The target here is Prostate and testis expressed 4, a small, cysteine-rich protein, which may be shown as only one domain of its full sequence. The binder is an 87-residue minibinder built from helices, and two of them, helix 1 and helix 4, face the target.

Target sequence: IRKMNTLLLVSFSLLYLKEVMGLKCNTCIYTEGWKCMAGRGTCIAKENELCSTTAYFRGDKHMYSTHMCKYKCREEESSKRGLLRVTLCCDRNFCNVF

Starting design: GEEEEEEEVIQELFRLMYKIVFRVISGDPEEAKRILNEFLEKHDDEAVRRVARKFFREILSGGLSKEELFELMEEYIKELKEILKEQ

The predicted pose of the binder on its target:
């Protein structure tokens, strides 16, 4: 009964390990008003990918963001002609929230 | 001019708040605190510093949804704008 399930426990442990080995991230092609307007989904980060948000601002107004699994994600800021771009990276499941 | 300097400070506070919210939501409040401290080292204006600290304390008190956190960002930006206009 409980002891008979040793094979099931090993199988369940392997299934659990398989489940946690992949970093899961949010995807969204485009947000507006802090909500995903298109392409809402998930991705599993490949080798050398992290969860990523790239947000665009003009002044103190959020314009839109994109959310993805991003290869070699680096946090960065740039500002050009009043448009601010901020890229943020994180490594917990679904940490790149809208 | 002076208006341009105030606008840049407002934008810097907005960026700080966005990064802080992002780190808190992603489960890294210690990084959020480091980012706050870095901002405070750059800014001597007491009104700016007070708004930044108040924002940080409020979001760390917990119990806020993602939407509420972003709404707070906008409210604190309005507060700073009003304070700077009265100067």
């Amino acid at each position: 009964i409980r002891k008979m399930n040793t094979l099931l426990l090993v199988s369940f442990s392997l299934l659990y390990l398989k489940e946690v080995m992949g970093l899961k991230c949010n995807t969204c092609i485009y947000t507006e008003g802090w909500k995903c307007m298109a392409g809402r989904g998930t991705c599993i980060a490949k080798e050398n990918e992290l969860c990523s948000t790239t947000a665009y601002f003009r002044g103190d107004k959020h314009m839109y963001s994109t959310h993805m699994c991003k290869y070699k994600c680096r946090e960065e800021e740039s500002s050009k002609r009043g448009l601010l771009r901020v890229t943020l990276c994180c490594d917990r499941n679904f940490c790149n929230v809208f | 001019g002076e208006e341009e300097e105030e606008e840049e400070v407002i934008q810097e506070l907005f960026r700080l708040m966005y990064k802080i919210v992002f780190r808190v939501i992603s489960g890294d409040p210690e990084e959020a605190k480091r980012i706050l401290n870095e901002f405070l080292e750059k800014h001597d204006d007491e009104a700016v510093r007070r708004v930044a600290r108040k924002f940080f304390r409020e979001i760390l008190s917990g119990g806020l949804s993602k939407e509420e956190l972003f709404e707070l960002m906008e409210e604190y930006i309005k507060e700073l704008k009003e304070i700077l206009k009265e100067q």

In the starting pose, helix 1 lies across the target's strands. Its Phe14, Tyr18 and Phe22 rest on a largely greasy surface that includes the target's Phe57, Val86 and Leu88, while Arg15, Lys19 and Arg23 pair with the target's acidic Glu77 and Glu75. Helix 4 adds a second line of contact, with Phe70 against Trp34 and Lys81 paired with Asp60. Every structure and every outcome below comes from a model's computed view of the interface, not from a lab measurement. Each round tried one swap on the current lead, the best design up to that point.

The opening round was Ile25→Trp, near the end of helix 1. Ile25 touched the target's Val97, in a loop. The Trp variant is predicted to bind the target about as well as the starting design, which stayed the lead. Trp25 kept Val97 and added Phe98, but Tyr18 lost its contact with Trp34 in the same model. The extra aromatic surface probably brought little net gain.

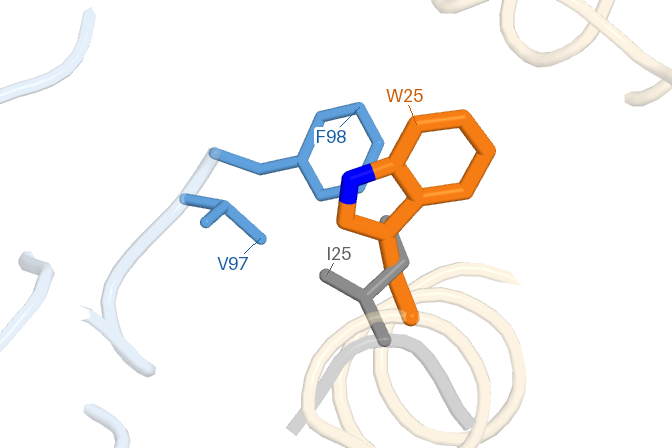
Close-up of Ile25→Trp, with the old side chain in gray, the new one in orange and the target's Val97 and Phe98 in blue. Each close-up shows one of several predicted models, with close polar atoms joined by dashes; only those that persist from model to model count as bonds in the text.

Next came Lys66→Ile, on helix 4. Lys66 also rested against Val97. Taken alone, the Ile variant may well bind the target as tightly as the current lead, by the model's estimate, and the lead was unchanged. Ile66 made only a faint contact with Val97. The lysine's charge had no acidic partner here, which may be why losing it cost so little.

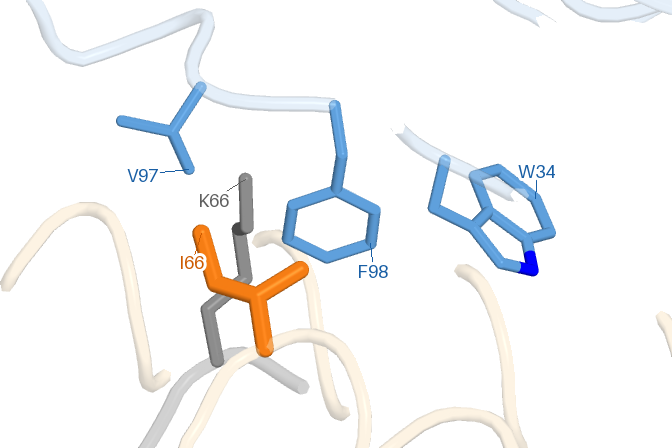
Close-up of Lys66→Ile, with the target's Trp34, Val97 and Phe98.

Ser26→Met followed, at the end of helix 1. Ser26 sat against the target's Cys95, and its backbone hydrogen-bonded to Arg92. The short version for Ser26→Met: likely much worse binding, as predicted, so the swap was dropped. The model no longer settled on a trustworthy arrangement, leaving no new contacts to read. Methionine is much bulkier than serine, and a tight fit beside Cys95 may not have had room for it.

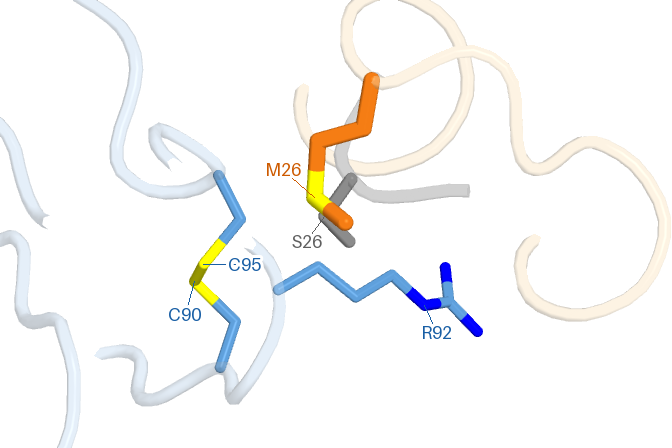
Close-up of Ser26→Met, with the target's Cys90, Arg92 and Cys95.

The next swap was Arg15→Val, in the middle of helix 1. Arg15 formed a salt bridge with the target's Glu77 and touched Leu84. So, the Val variant versus the current lead: the variant is predicted to bind tighter, by a large margin. It became the new lead, and later rounds carried Val15. The valine now met Phe57, and nearby Gln11 gained a side-chain hydrogen bond to the backbone of Gly59. A small nonpolar side chain probably suits this greasy patch better than a charged one, and Lys19 was still there to pair with Glu77.

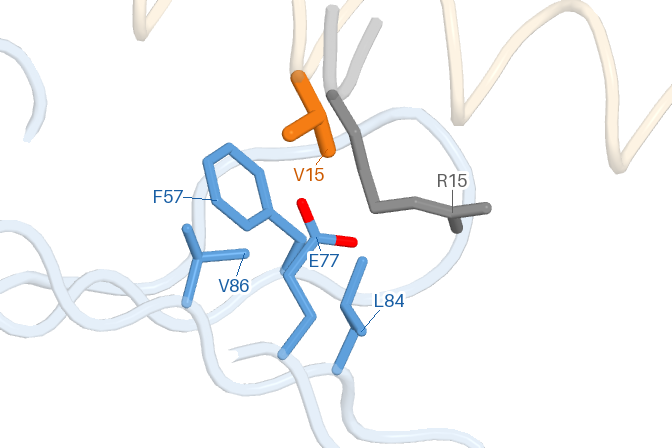
Close-up of Arg15→Val, with the target's Phe57, Glu77, Leu84 and Val86.

Phe22→His came next, further along helix 1. Phe22 touched the target's Thr53, Leu88, Cys90 and Asn96. The His variant is predicted to bind the target worse, and the lead held. His22 let go of all four residues and turned to Val97, with a side-chain hydrogen bond to that residue's backbone. The likely reason is that a more polar ring is a poorer match for this mostly nonpolar spot.

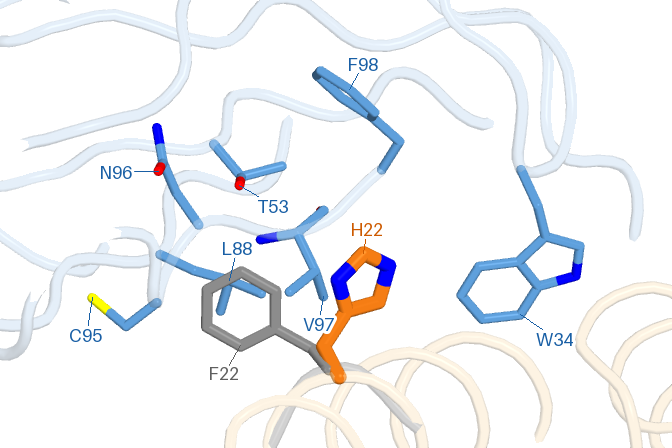
Close-up of Phe22→His, with the target's Trp34, Thr53, Leu88, Cys95, Asn96, Val97 and Phe98.

Then Gln11→His, near the start of helix 1. In the current lead, Gln11 hydrogen-bonded to the backbone of Gly59 and touched both Gly59 and Leu84. Taken alone, the His variant may well bind the target far less tightly than the current lead, according to the prediction, and it was not kept. His11 held on to Leu84 but lost Gly59, and neighboring Ile10 and Phe14 lost contacts too. Histidine's bulkier ring may fit poorly beside Gly59, though the contacts don't settle it.

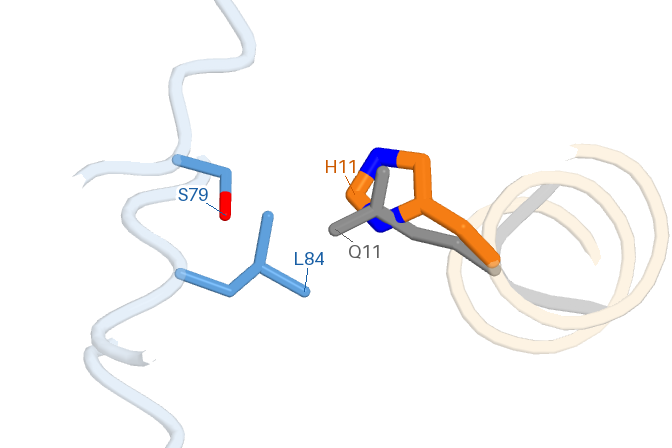
Close-up of Gln11→His, with the old binder laid onto the new pose and the target's Ser79 and Leu84 drawn.

On helix 4, Ile77→Val was tried. Ile77 rested against the target's Asp60. The short version for Ile77→Val: likely no change in predicted binding, and the lead stayed put. Val77 kept the Asp60 contact. The two side chains are both nonpolar and differ little in size, so a similar result is reasonable.

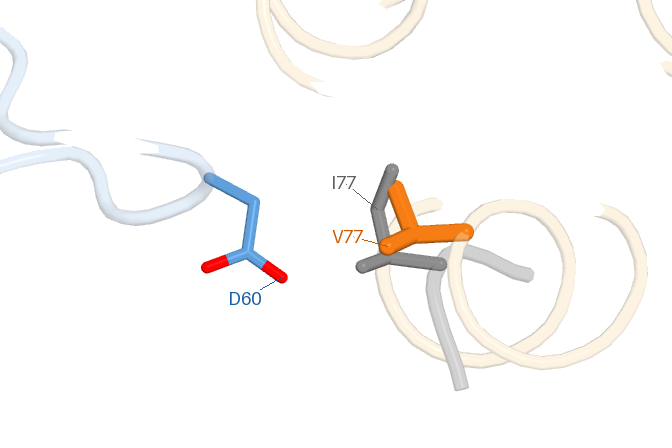
Close-up of Ile77→Val, with the target's Asp60.

Position 11 came up again with Gln11→Val. As before, the glutamine it replaced bonded to the backbone of Gly59 and touched Gly59 and Leu84. So, the Val variant versus the current lead: they are predicted to bind the same, and the lead was retained. Val11 gave up the hydrogen bond and Leu84 but still touched Gly59. That suggests the hydrogen bond is not essential, and that a compact side chain beside Gly59 may be enough.

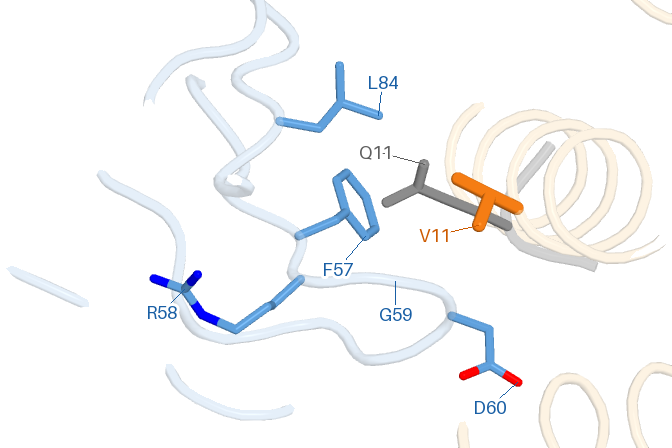
Close-up of Gln11→Val, with the target's Phe57, Arg58, Gly59, Asp60 and Leu84.

Lys19→Tyr was next, in helix 1. Lys19 formed a salt bridge with the target's Glu77 and lay against Leu88. The Tyr variant is predicted to bind the target far worse, so Lys19 stayed. No reliable pose came back. Tyrosine can touch a greasy neighbor, but it has no positive charge to offer Glu77, which is probably what hurt.

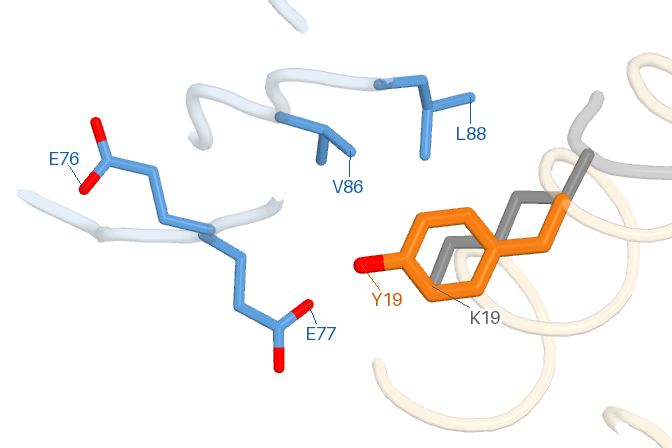
Close-up of Lys19→Tyr, with the target's Glu76, Glu77, Val86 and Leu88.

After that came Tyr18→Ala, one position earlier. Tyr18 touched the target's Trp34, Ala55, Phe57, His62 and Leu88, and hydrogen-bonded to Ser65. Taken alone, the Ala variant may well bind the target far less tightly than the current lead, in the model's view, and it was set aside. The predicted interface lost its definition. Alanine removes the whole aromatic ring, along with the hydroxyl, and probably leaves a hole where many contacts met.

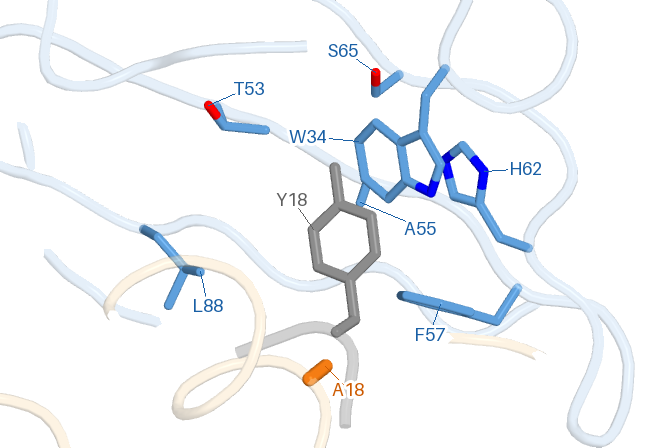
Close-up of Tyr18→Ala, with the target's Trp34, Thr53, Ala55, Phe57, His62, Ser65 and Leu88.

Phe22→Asp returned to position 22, where the phenylalanine touched Thr53, Leu88, Cys90 and Asn96. The short version for Phe22→Asp: likely much worse binding, again as a prediction, and the lead kept its phenylalanine. Asp22 held only Leu88, and Gln11 lost its contacts with Gly59. A negative charge is probably even less at home on this nonpolar surface than histidine was.

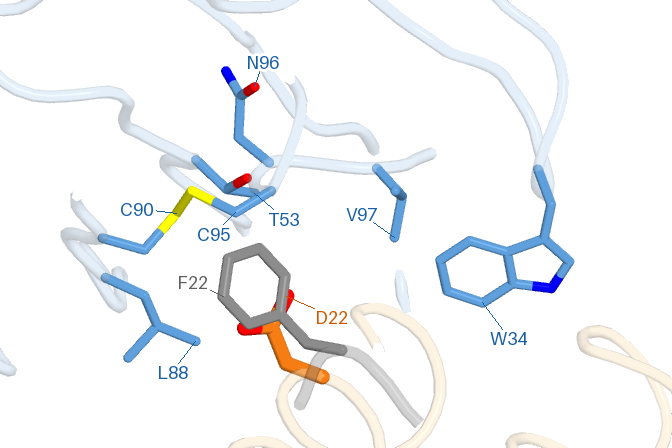
Close-up of Phe22→Asp, with the target's Trp34, Thr53, Leu88, Cys90, Cys95, Asn96 and Val97.

Arg23→Ile was the next swap on helix 1. Arg23 formed a salt bridge with the target's Glu75, and its side chain hydrogen-bonded to the backbone of Cys89. So, the Ile variant versus the current lead: the variant is predicted to bind much weaker, and Arg23 remained. The model gave no dependable pose. Isoleucine can replace neither the charge nor the hydrogen bond, which likely explains the drop.

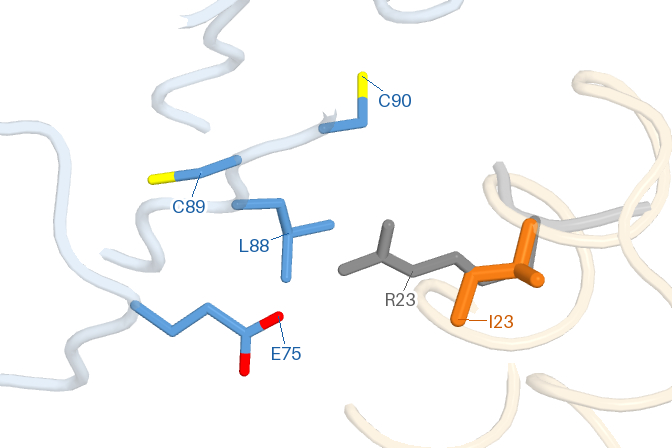
Close-up of Arg23→Ile, with the target's Glu75, Leu88, Cys89 and Cys90.

Val21→Thr tested the helix 1 residue that sat against the target's Trp34. The Thr variant is predicted to bind the target about as well as the current lead, which did not change. Thr21 still touched Trp34. Threonine is close to valine in size and carries no charge, so it probably fits the same space.

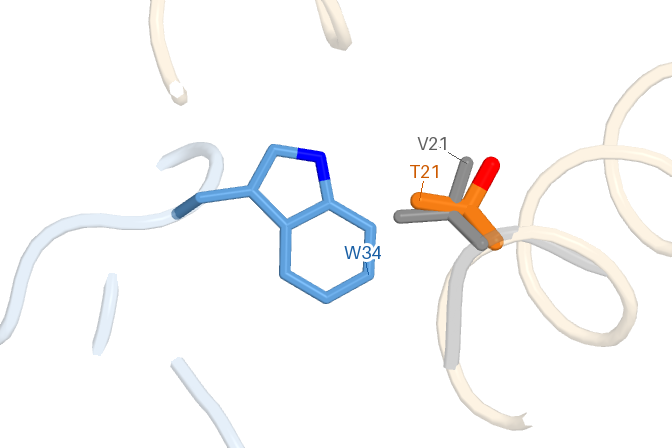
Close-up of Val21→Thr, with the target's Trp34.

Val21→Glu put a different side chain at that same spot against Trp34. Taken alone, the Glu variant may well bind the target far less tightly than the current lead, on the computed evidence, and it was left behind. Glu21 had no lasting contact with the target, and Tyr18 lost Trp34 as well. A longer, negatively charged side chain is probably a poor neighbor for that aromatic ring.

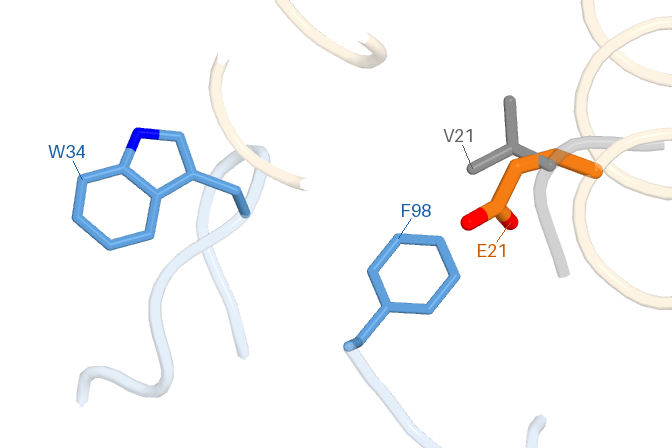
Close-up of Val21→Glu, with the target's Trp34 and Phe98.

Met73→Lys moved to helix 4, where Met73 came only lightly near Trp34. The short version for Met73→Lys: likely much worse binding, by prediction, and the methionine stayed. Lys73 found no steady partner, Tyr18 lost Trp34, and Lys66 lost a hydrogen bond to the backbone of Phe98. A charge may be unwelcome here, but so light a contact does not fully explain so large a drop.

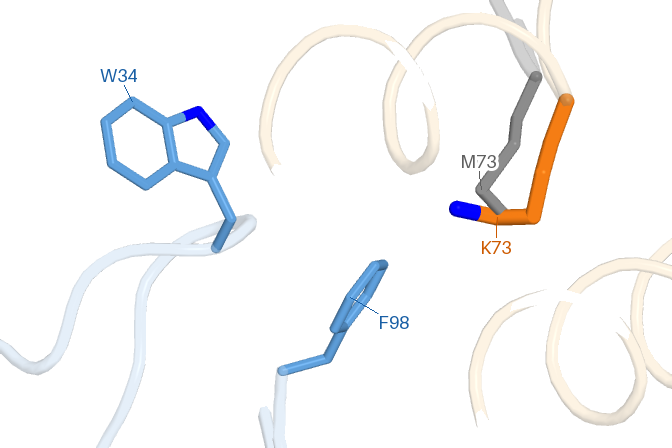
Close-up of Met73→Lys, with the target's Trp34 and Phe98.

Lys81→Glu changed the far end of the helix 4 contact, where Lys81 formed a salt bridge with the target's Asp60. So, the Glu variant versus the current lead: the variant is predicted to bind weaker, and Lys81 was kept. Glu81 still sat beside Asp60, but now as one negative charge next to another, and Ile77 lost its own contact with Asp60. Repulsion between like charges is the likely reason.

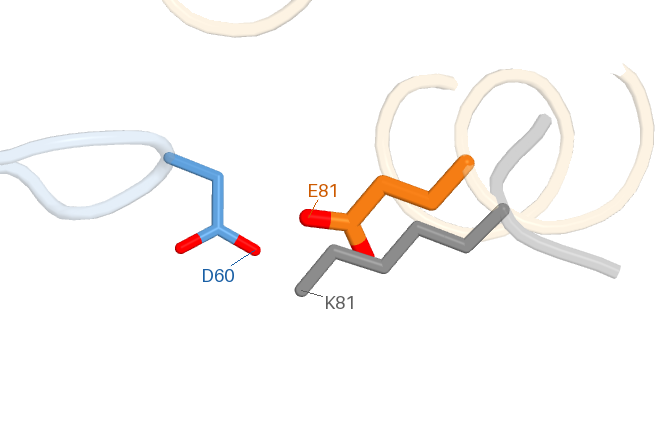
Close-up of Lys81→Glu, with the target's Asp60.

Leu16→Arg changed a helix 1 residue that had no steady contact with the target. The Arg variant is predicted to bind the target better than the current lead, and it took over as the new one. Arg16 did not reach the target either. Elsewhere, Phe70 gained Phe98 and Glu74 gained a hydrogen bond to Trp34, while Gln11 lost Leu84. The contacts don't show how the arginine would cause any of this.

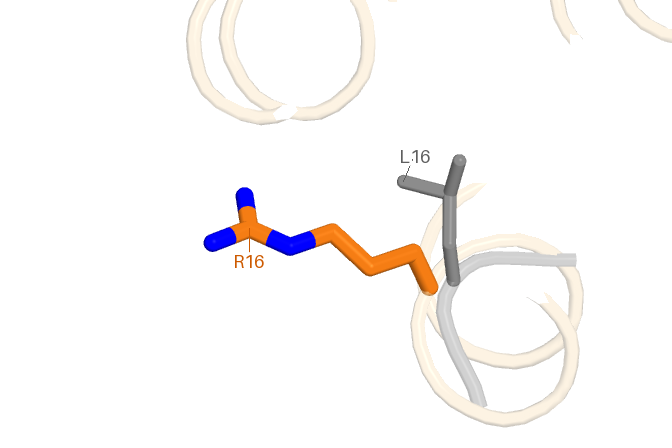
Close-up of Leu16→Arg, where no target residue is close enough to be drawn.

That design finished as the overall best. It carries two swaps, Arg15→Val and Leu16→Arg, and is predicted to bind far better than the starting design.

Final design: GEEEEEEEVIQELFVRMYKIVFRVISGDPEEAKRILNEFLEKHDDEAVRRVARKFFREILSGGLSKEELFELMEEYIKELKEILKEQ

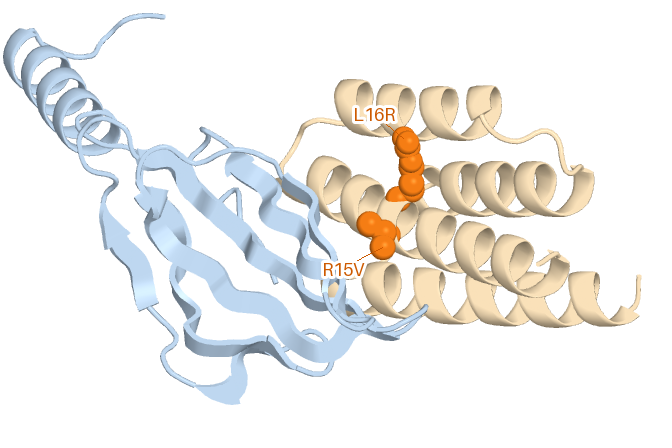
The whole final complex, with the target in pale blue, the binder in pale orange, and the side chains that differ from the start as orange spheres.

What does this target want from a binder? The predictions favor a helix that sets aromatic side chains on the greasy strand surface and places positive charges at its acidic edge. At positions 18 and 22, that means keeping Tyr and Phe: losing the ring at 18 or putting His or Asp at 22 was predicted to hurt. Lys19 and Arg23 are best kept positive, opposite Glu77 and Glu75, and Lys81 likewise, opposite Asp60. Not every position near an acid wants a charge, though, since Val did far better than Arg at 15.

Size and charge matter elsewhere too. Position 21, against Trp34, accepted Val or Thr but not Glu. Position 26 favored small Ser over Met, and position 73 favored Met over Lys. Position 11 took Gln or Val but not His. Positions 25, 66 and 77 looked more forgiving, at least for the single swap tried at each. Arg16 is worth keeping on the strength of its prediction, but its benefit remains unexplained. The main things to avoid are negative charges on the nonpolar surface or beside Asp60, and swaps that strip away the central aromatic rings or the paired positive charges.